# Minibinder mutations at the surface of a TOBE domain

The target is a TOBE domain protein from Sulfurimonas.

Target sequence: MSHIIAQVQEIQSVQNLNILSFTCKDIALKMMSLDLNDTITKDSQVMLTCKPTAIAIGKNIQGELSYANQLHVTIVSLEVGQLLCALKLQFKEFVLESIITTDSQKRMQLQAGDEVTALIKSSDLSIKEVL

Starting binder: MDELVKKIINVLKEIESEDDEEEAEKKIAELLKEYFKENGLDESSLKDADMIAKLIISELKEEFKDYESFKKNGFDFIEGYIQALIKLFQ

Backbone model:
């Protein structure tokens, strides 16, 4: 699980559907939730979490993507198995984890030191805890 | 494979808090590595074992609110998930 510390900027709700925006070191993040703790308000500090398989990697992207979270990251390291490839990604002061297929790693020629985009859907972010 | 899955479920049953997760992940990775070695898989597949262990822990945390919920309701779901992951390496 990857962890990012962020501050709530805005909450928009219709019934149980909540769309939250955050800032993390001046970078905007978006989360969609069907279950939001009522203690969470604007300016709350939270720890956000994301599954390793929910972080996609974009390299040399052309066009527009519907991912609400497009984070500029540097690949710190790779561990390449037979079928799976684990990436450690530097985003600001945080290290994120992404697991992709080895086929994708080879096709994209991903290496340590590459600057790439981490792509995360708003529905794939969650609040782990209020800080 | 059935014996492996039982051993992994038993490791998951031992988790009481987030402090136990790292140890459980290591134990699951070692069980998977032993299974892969017994089935003739090479060193690159052993690296996959570490990643599979991480996936199992993350899936448990995403599907259940807490460990009490997992212990009451979760064994069949997680058992099926583990079986599906391991089959990718057969």
């Amino acid at each position: 699980m990857s962890h990012i510390i962020a501050q709530v900027q805005e909450i928009q709700s219709v019934q149980n559907l909540n769309i939250l925006s955050f800032t993390c070191k001046d970078i905007a993040l978006k989360m969609m939730s069907l279950d939001l703790n009522d203690t969470i308000t604007k300016d709350s500090q939270v720890m956000l979490t994301c599954k390793p398989t929910a972080i996609a990697i974009g390299k040399n992207i052309q066009g527009e993507l519907s991912y609400a979270n497009q984070l500029h990251v540097t690949i710190v390291s790779l561990e390449v198995g037979q079928l799976l490839c684990a990436l450690k990604l530097q985003f600001k002061e945080f290290v994120l984890e992404s697991i992709i297929t080895t086929d994708s790693q080879k096709r994209m020629q991903l290496q340590a030191g590459d600057e790439v985009t981490a792509l995360i859907k708003s529905s794939d972010l969650s609040i782990k805890e209020v800080l | 494979m059935d014996e492996l899955v039982k051993k992994i479920i038993n490791v998951l049953k031992e988790i009481e808090s987030e402090d136990d997760e790292e140890e459980a992940e290591k134990k699951i990775a070692e069980l998977l590595k032993e299974y892969f070695k017994e089935n003739g898989l090479d060193e690159s597949s052993l690296k996959d074992a570490d990643m599979i262990a991480k996936l199992i822990i993350s899936e448990l945390k995403e599907e259940f609110k807490d460990y009490e919920s997992f212990k009451k309701n979760g064994f069949d779901f997680i058992e099926g998930y583990i079986q599906a992951l391991i089959k990718l390496f057969q």

Every structure and every verdict on binding here comes from a computed prediction, and none from a measurement.

## The third helix and the target's strands

Trial 1. M51, in the binder's third helix, rests against the target's E79, L84, C85 and A86. What does M51I do?

Result: Predicted binding is about the same, so the starting design remains the running best. Isoleucine keeps L84, C85 and A86 and trades E79 for the target's I99. Elsewhere, binder K47 settles against target V80, binder D50 is no longer near the like charge of E79, and binder K54 loses its salt bridge to target E97. These shifts may offset one another.

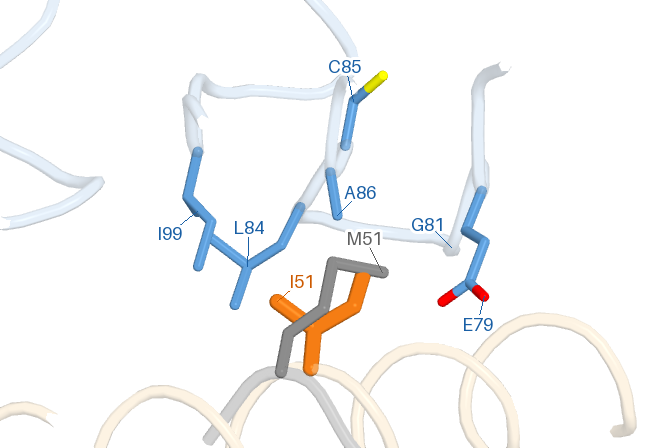
M51I, with the old side chain in gray, the new one in orange, and target residues E79, G81, L84, C85, A86 and I99 in blue. Each close-up shows one of several predicted models, with close polar atoms joined by dashes; a bond that most other predictions lack is treated as absent in the text.

Trial 2. The binder's K47 only grazes the target's E79, V80 and G81. How does an aromatic ring fare there, in K47Y?

Result: The variant is predicted to bind worse and is dropped. It has no reliable placement on the target, so the tyrosine's contacts are unknown.

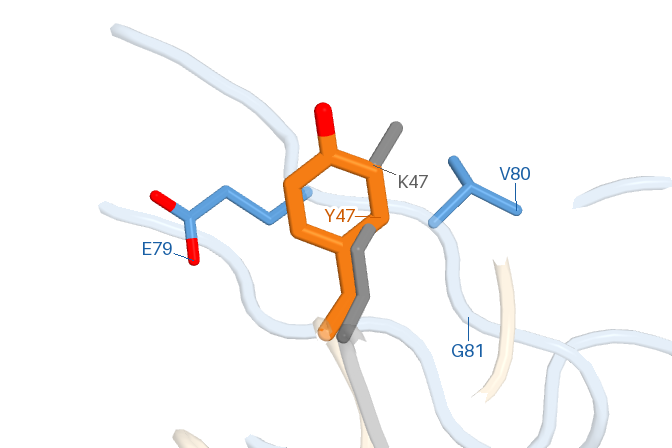
K47Y beside the target's E79, V80 and G81.

Trial 3. What if the same lightly touching lysine becomes a short, neutral amide, through K47N?

Result: This is also a predicted loss, and the binder's position is again uncertain. Asparagine is small, so excess bulk is unlikely to explain both outcomes.

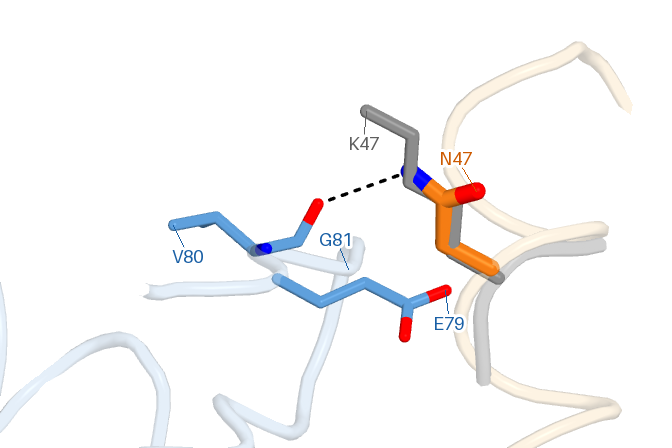
K47N with target residues E79, V80 and G81.

Trial 4. And what of K47S, which leaves just a small hydroxyl side chain at that spot?

Result: Serine is predicted to impair binding too, with no dependable model of the complex, and K47 stays. Tyrosine, asparagine and serine all remove a positive charge near the target's E79, which suggests that lysine contributes an attraction needing little direct contact.

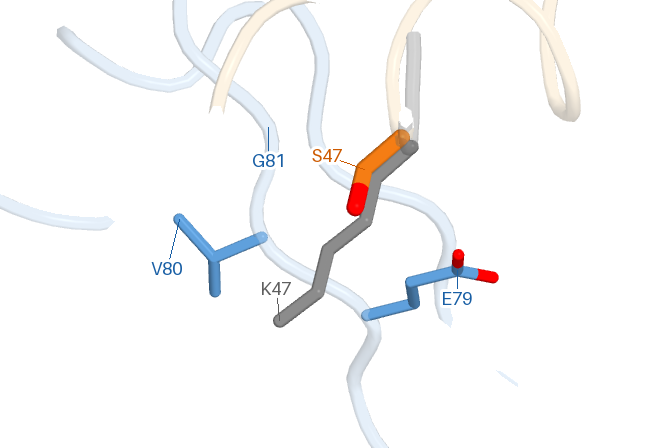
K47S near E79, V80 and G81 of the target.

Trial 5. Binder K54 lies against target E97 and forms a salt bridge with it. What follows from K54R?

Result: A predicted gain makes this variant the running best. R54 forms salt bridges with both E79 and E97 of the target, and binder L55 picks up contact with target P52. Arginine's broad, positively charged tip probably spans these acidic residues more easily than lysine's amine does.

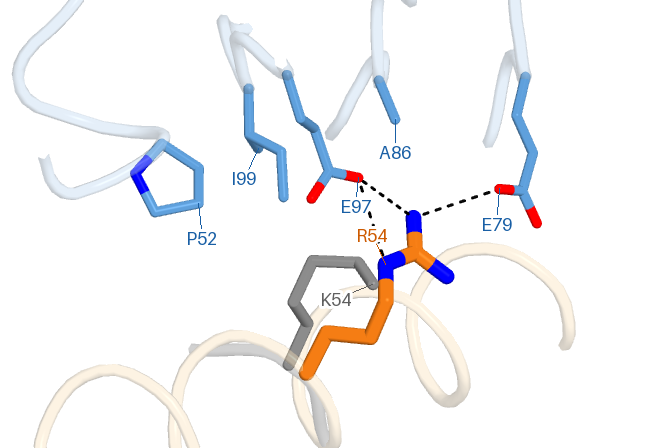
K54R among the target's P52, E79, A86, E97 and I99.

Trial 6. Binder M51 now nestles against the target's L84, C85, A86 and I99. What happens with M51K?

Result: The mutation is predicted to destabilize the complex greatly and is discarded. No trustworthy bound arrangement emerges. This largely nonpolar patch accepts isoleucine in trial 1, so the likely cost is burying a charge there.

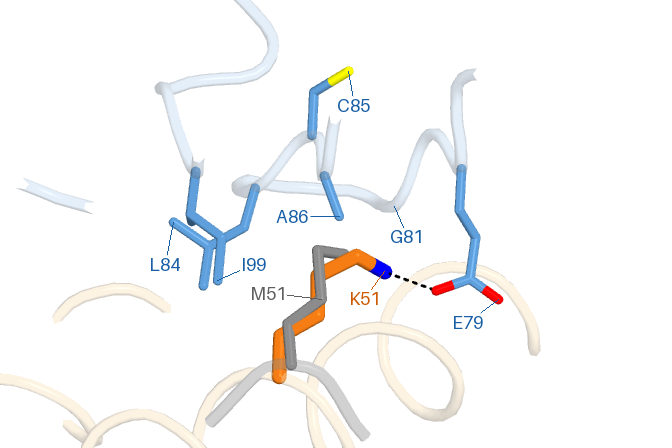
M51K facing target residues E79, G81, L84, C85, A86 and I99.

## Around the ends of the third helix

Trial 7. The binder's L60 makes no consistent contact with the target. Does L60I make a difference?

Result: It is predicted to improve binding and joins the running best. I60 has no lasting target contact either, so the contacts do not explain the gain. A subtle change within the binder's own fold is one possibility.

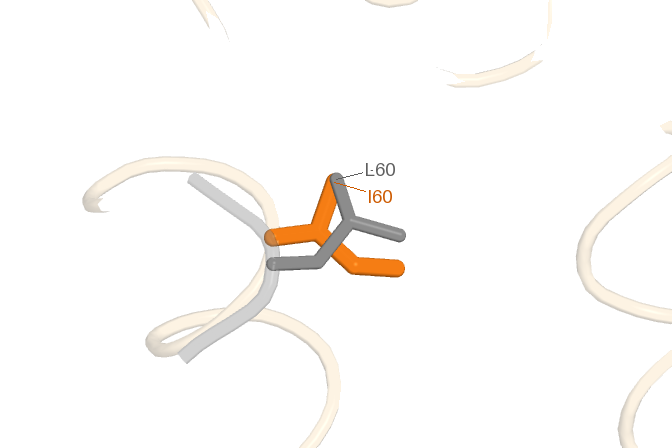
L60I, with no target residue near enough to be drawn.

Trial 8. D42, in the binder loop leading into the third helix, just brushes the target's Q82. What is the effect of D42P?

Result: The predicted gain is large, and proline is carried forward. P42 sits against Q82. Its ring may offer a better packing surface while stiffening the loop, although removal of the negative charge could also matter.

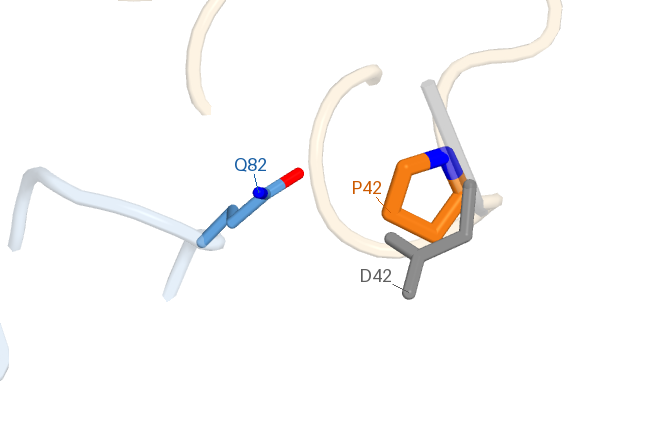
D42P next to the target's Q82.

## Nonpolar contacts at the target's L83, L84 and M1

Trial 9. F89, in the binder's fourth helix, leans on the target's L83. How does F89L compare?

Result: This variant is predicted to bind far worse, so the running best keeps F89. Leucine still meets L83, and binder D48 even gains packing against that residue, so the contacts alone do not account for the loss. A broad aromatic face may cover L83 better than a smaller, branched side chain can.

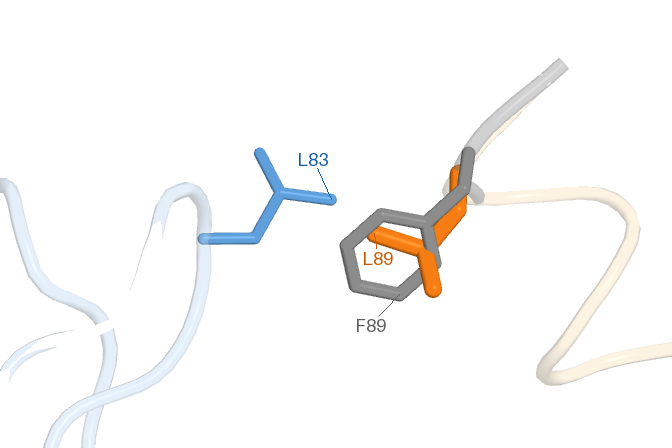
F89L alongside the target's L83.

Trial 10. Binder I52 has only glancing contact with target L84. What comes of moving its branch point, with I52L?

Result: Predicted binding is essentially unchanged, and I52 is retained. Leucine also just skims L84, so the two isomers seem to serve equally well.

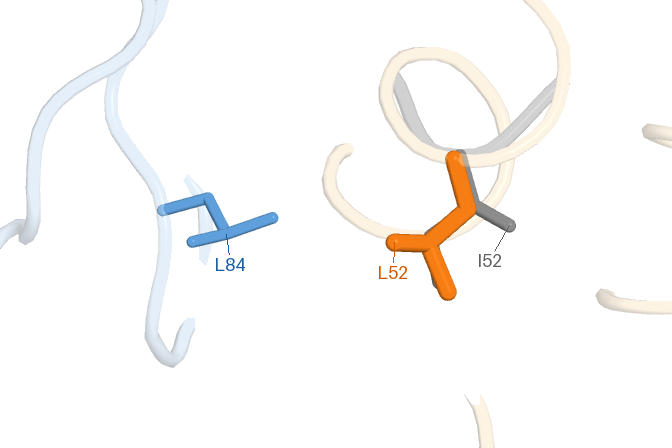
I52L near the target's L84.

Trial 11. The binder's S58 touches the target's M1. What happens when S58A takes away its hydroxyl?

Result: Alanine is predicted to stabilize the complex and becomes part of the running best. A58 still touches M1. A plain methyl group may suit that nonpolar neighbor better, and alanine also favors a helix more than serine does.

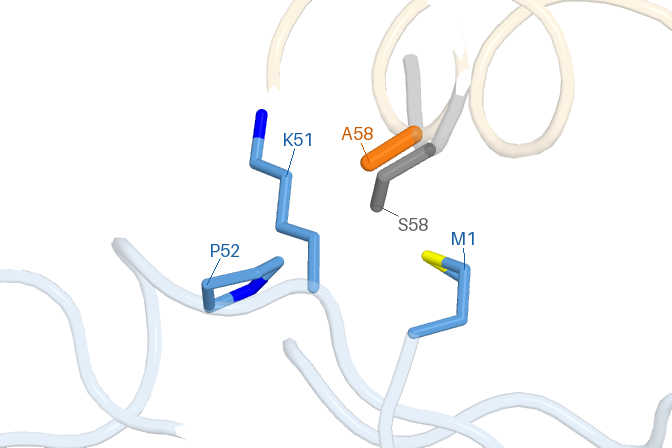
S58A with the target's M1, K51 and P52.

## In and around the target's Q82 loop

Trial 12. Binder D48 fits against the target's G81 and Q82 and hydrogen bonds to the backbone of Q82, L83 and L84. How does the similarly shaped amide of D48N fare?

Result: A large predicted loss rules it out, and the variant cannot be placed on the target with confidence. Aspartate's charged carboxylate is well suited to accepting hydrogen bonds from a run of backbone NH groups. Asparagine lacks the charge and replaces an acceptor with a donor, which probably spoils that match.

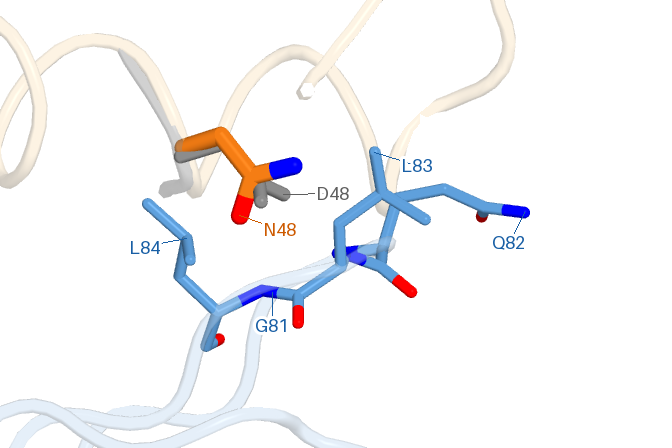
D48N laid onto the earlier design's pose, with target residues G81, Q82, L83 and L84.

Trial 13. The ring of binder F89 rests on target L83. What does adding a hydroxyl, through F89Y, do?

Result: The variant is predicted to bind better and takes over as the running best. Y89 stays against L83, while binder K47 loses its packing with target V80. Together with F89L, this points to a preference for an aromatic ring, though no new contact explains tyrosine's advantage over phenylalanine.

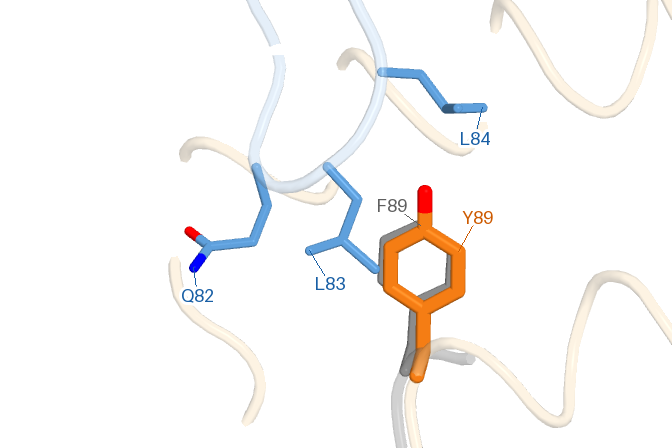
F89Y beside the target's Q82, L83 and L84.

Trial 14. The neighboring binder residue, L88, scarcely reaches target L83. What changes with the longer, more flexible side chain of L88M?

Result: Predicted binding holds level, and the mutation is not kept. M88 does settle against L83, which shows that a closer contact need not bring a predicted gain.

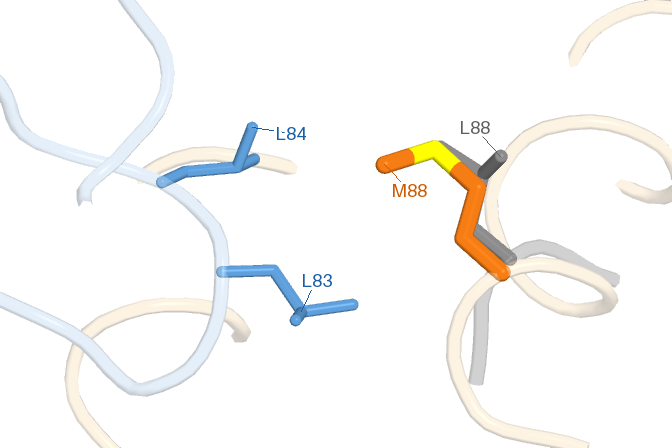
L88M with target residues L83 and L84.

Trial 15. Binder D48 still lies against the target's G81 and Q82 and bonds to the backbone from Q82 to L84. What if D48M makes it nonpolar?

Result: Methionine is predicted to impair binding severely and is rejected. The modelled complex is too uncertain to show contacts. Methionine cannot reproduce the carboxylate's hydrogen bonds, so it would probably leave that stretch of target backbone without a partner.

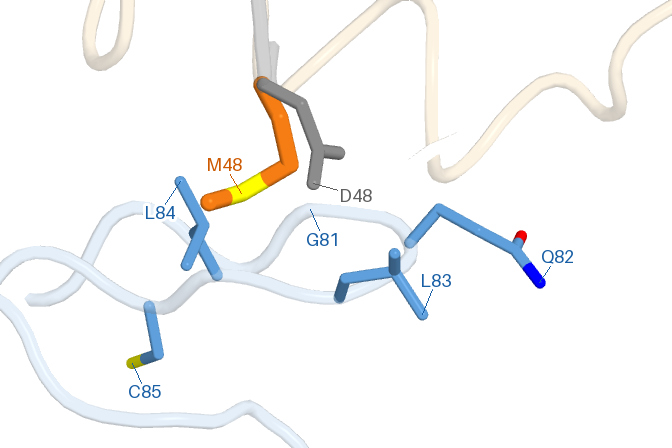
D48M superimposed on the earlier design's pose, near the target's G81, Q82, L83, L84 and C85.

Trial 16. D48E keeps the carboxylate that bonds to this backbone and lengthens the side chain by one carbon. How does it do?

Result: It is predicted to bind far worse, and D48 stays. E48 still bonds to the backbone of Q82, L83 and L84 and lies along the target from G81 to L84. Binder S45 gains a hydrogen bond to Q82, and binder M51 meets target E79. However, the binder's P42, M51 and L55 lose their packing with the target's Q82, I99 and P52, respectively. The extra length seems to preserve the local bonds by shifting the rest of the interface.

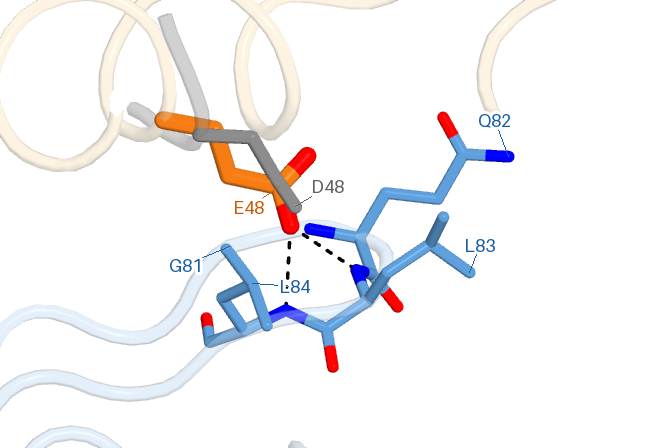
D48E against the target's G81, Q82, L83 and L84.

Trial 17. Binder L88 makes only faint contact with target L83. What does a negative charge do there, in L88E?

Result: There is no clear predicted gain or loss, so the running best stands. E88 remains at the fringe of L83, and binder S44 loses its packing against target Q82. Since methionine and glutamate are both tolerated, position 88 probably contributes little to the interface.

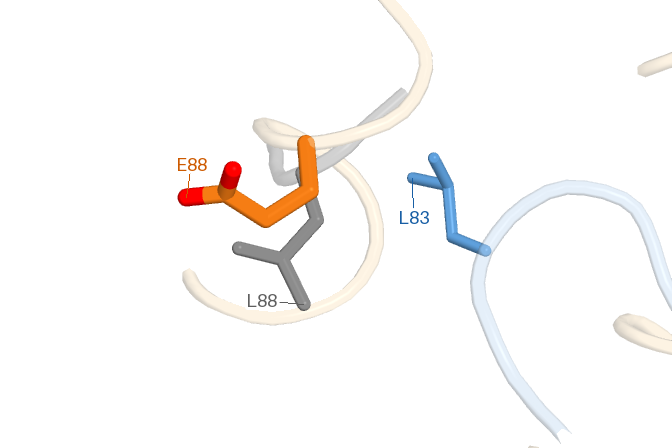
L88E near the target's L83.

Trial 18. Binder I52 still only grazes target L84. How does I52L behave now that S58A+F89Y are in place?

Result: Once more the prediction is about even, and isoleucine stays. This time L52 makes fuller contact with L84, but that contact apparently adds little.

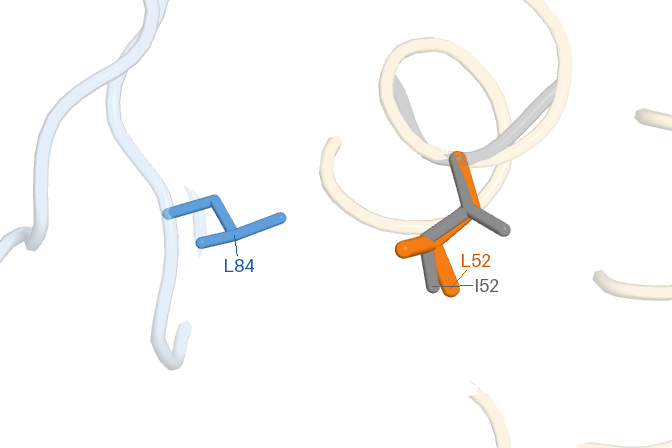
I52L beside target residue L84.

## The interface as a whole

The overall best is the design from trial 13, which carries D42P+K54R+S58A+L60I+F89Y. It is predicted to bind far better than the starting design, and its interface is modelled with confidence.

Final binder: MDELVKKIINVLKEIESEDDEEEAEKKIAELLKEYFKENGLPESSLKDADMIARLIIAEIKEEFKDYESFKKNGFDFIEGYIQALIKLYQ

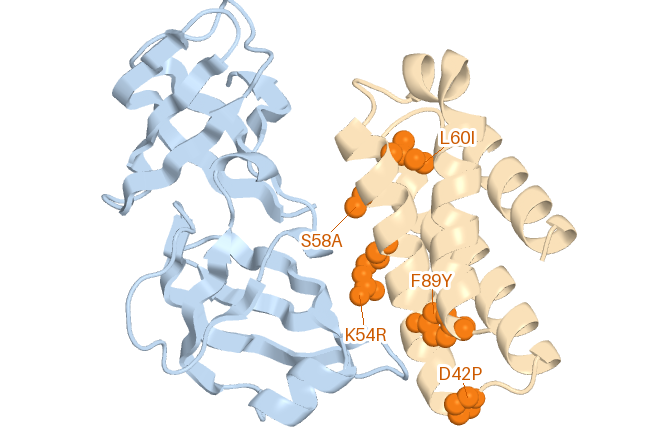
The whole final complex, with the target in pale blue, the binder in pale orange, and the side chains that differ from the start as orange spheres.

What does this target want from a binder? The predictions favor a helix anchored by aspartate at binder position 48, hydrogen bonded to the target's backbone from Q82 to L84. Both its charge and its short reach appear to matter. Around that anchor, they favor proline at 42 against target Q82, which binder S44 also hydrogen bonds to, and an aromatic ring at 89, preferably tyrosine, against target L83.

Along the helix, the predictions favor methionine or isoleucine at 51 for the target's L84, C85, A86 and I99, and alanine at 58 beside target M1. Positive charge suits the acidic patch, with lysine at 47 near target E79 and arginine at 54 bridging E79 and E97. Isoleucine is favored at 60 for reasons the contacts do not reveal. In the final model, binder L55 also covers target P52 and I99, while binder E18 and E59 pair with target K128 and K51, respectively, though no trial tests those positions.

The predictions argue against neutralizing or lengthening the binder's D48, placing lysine at 51, removing the charge at 47, or giving up the ring at 89. Binder positions 52 and 88 tolerate the substitutions tried, and closer packing there brings no predicted gain.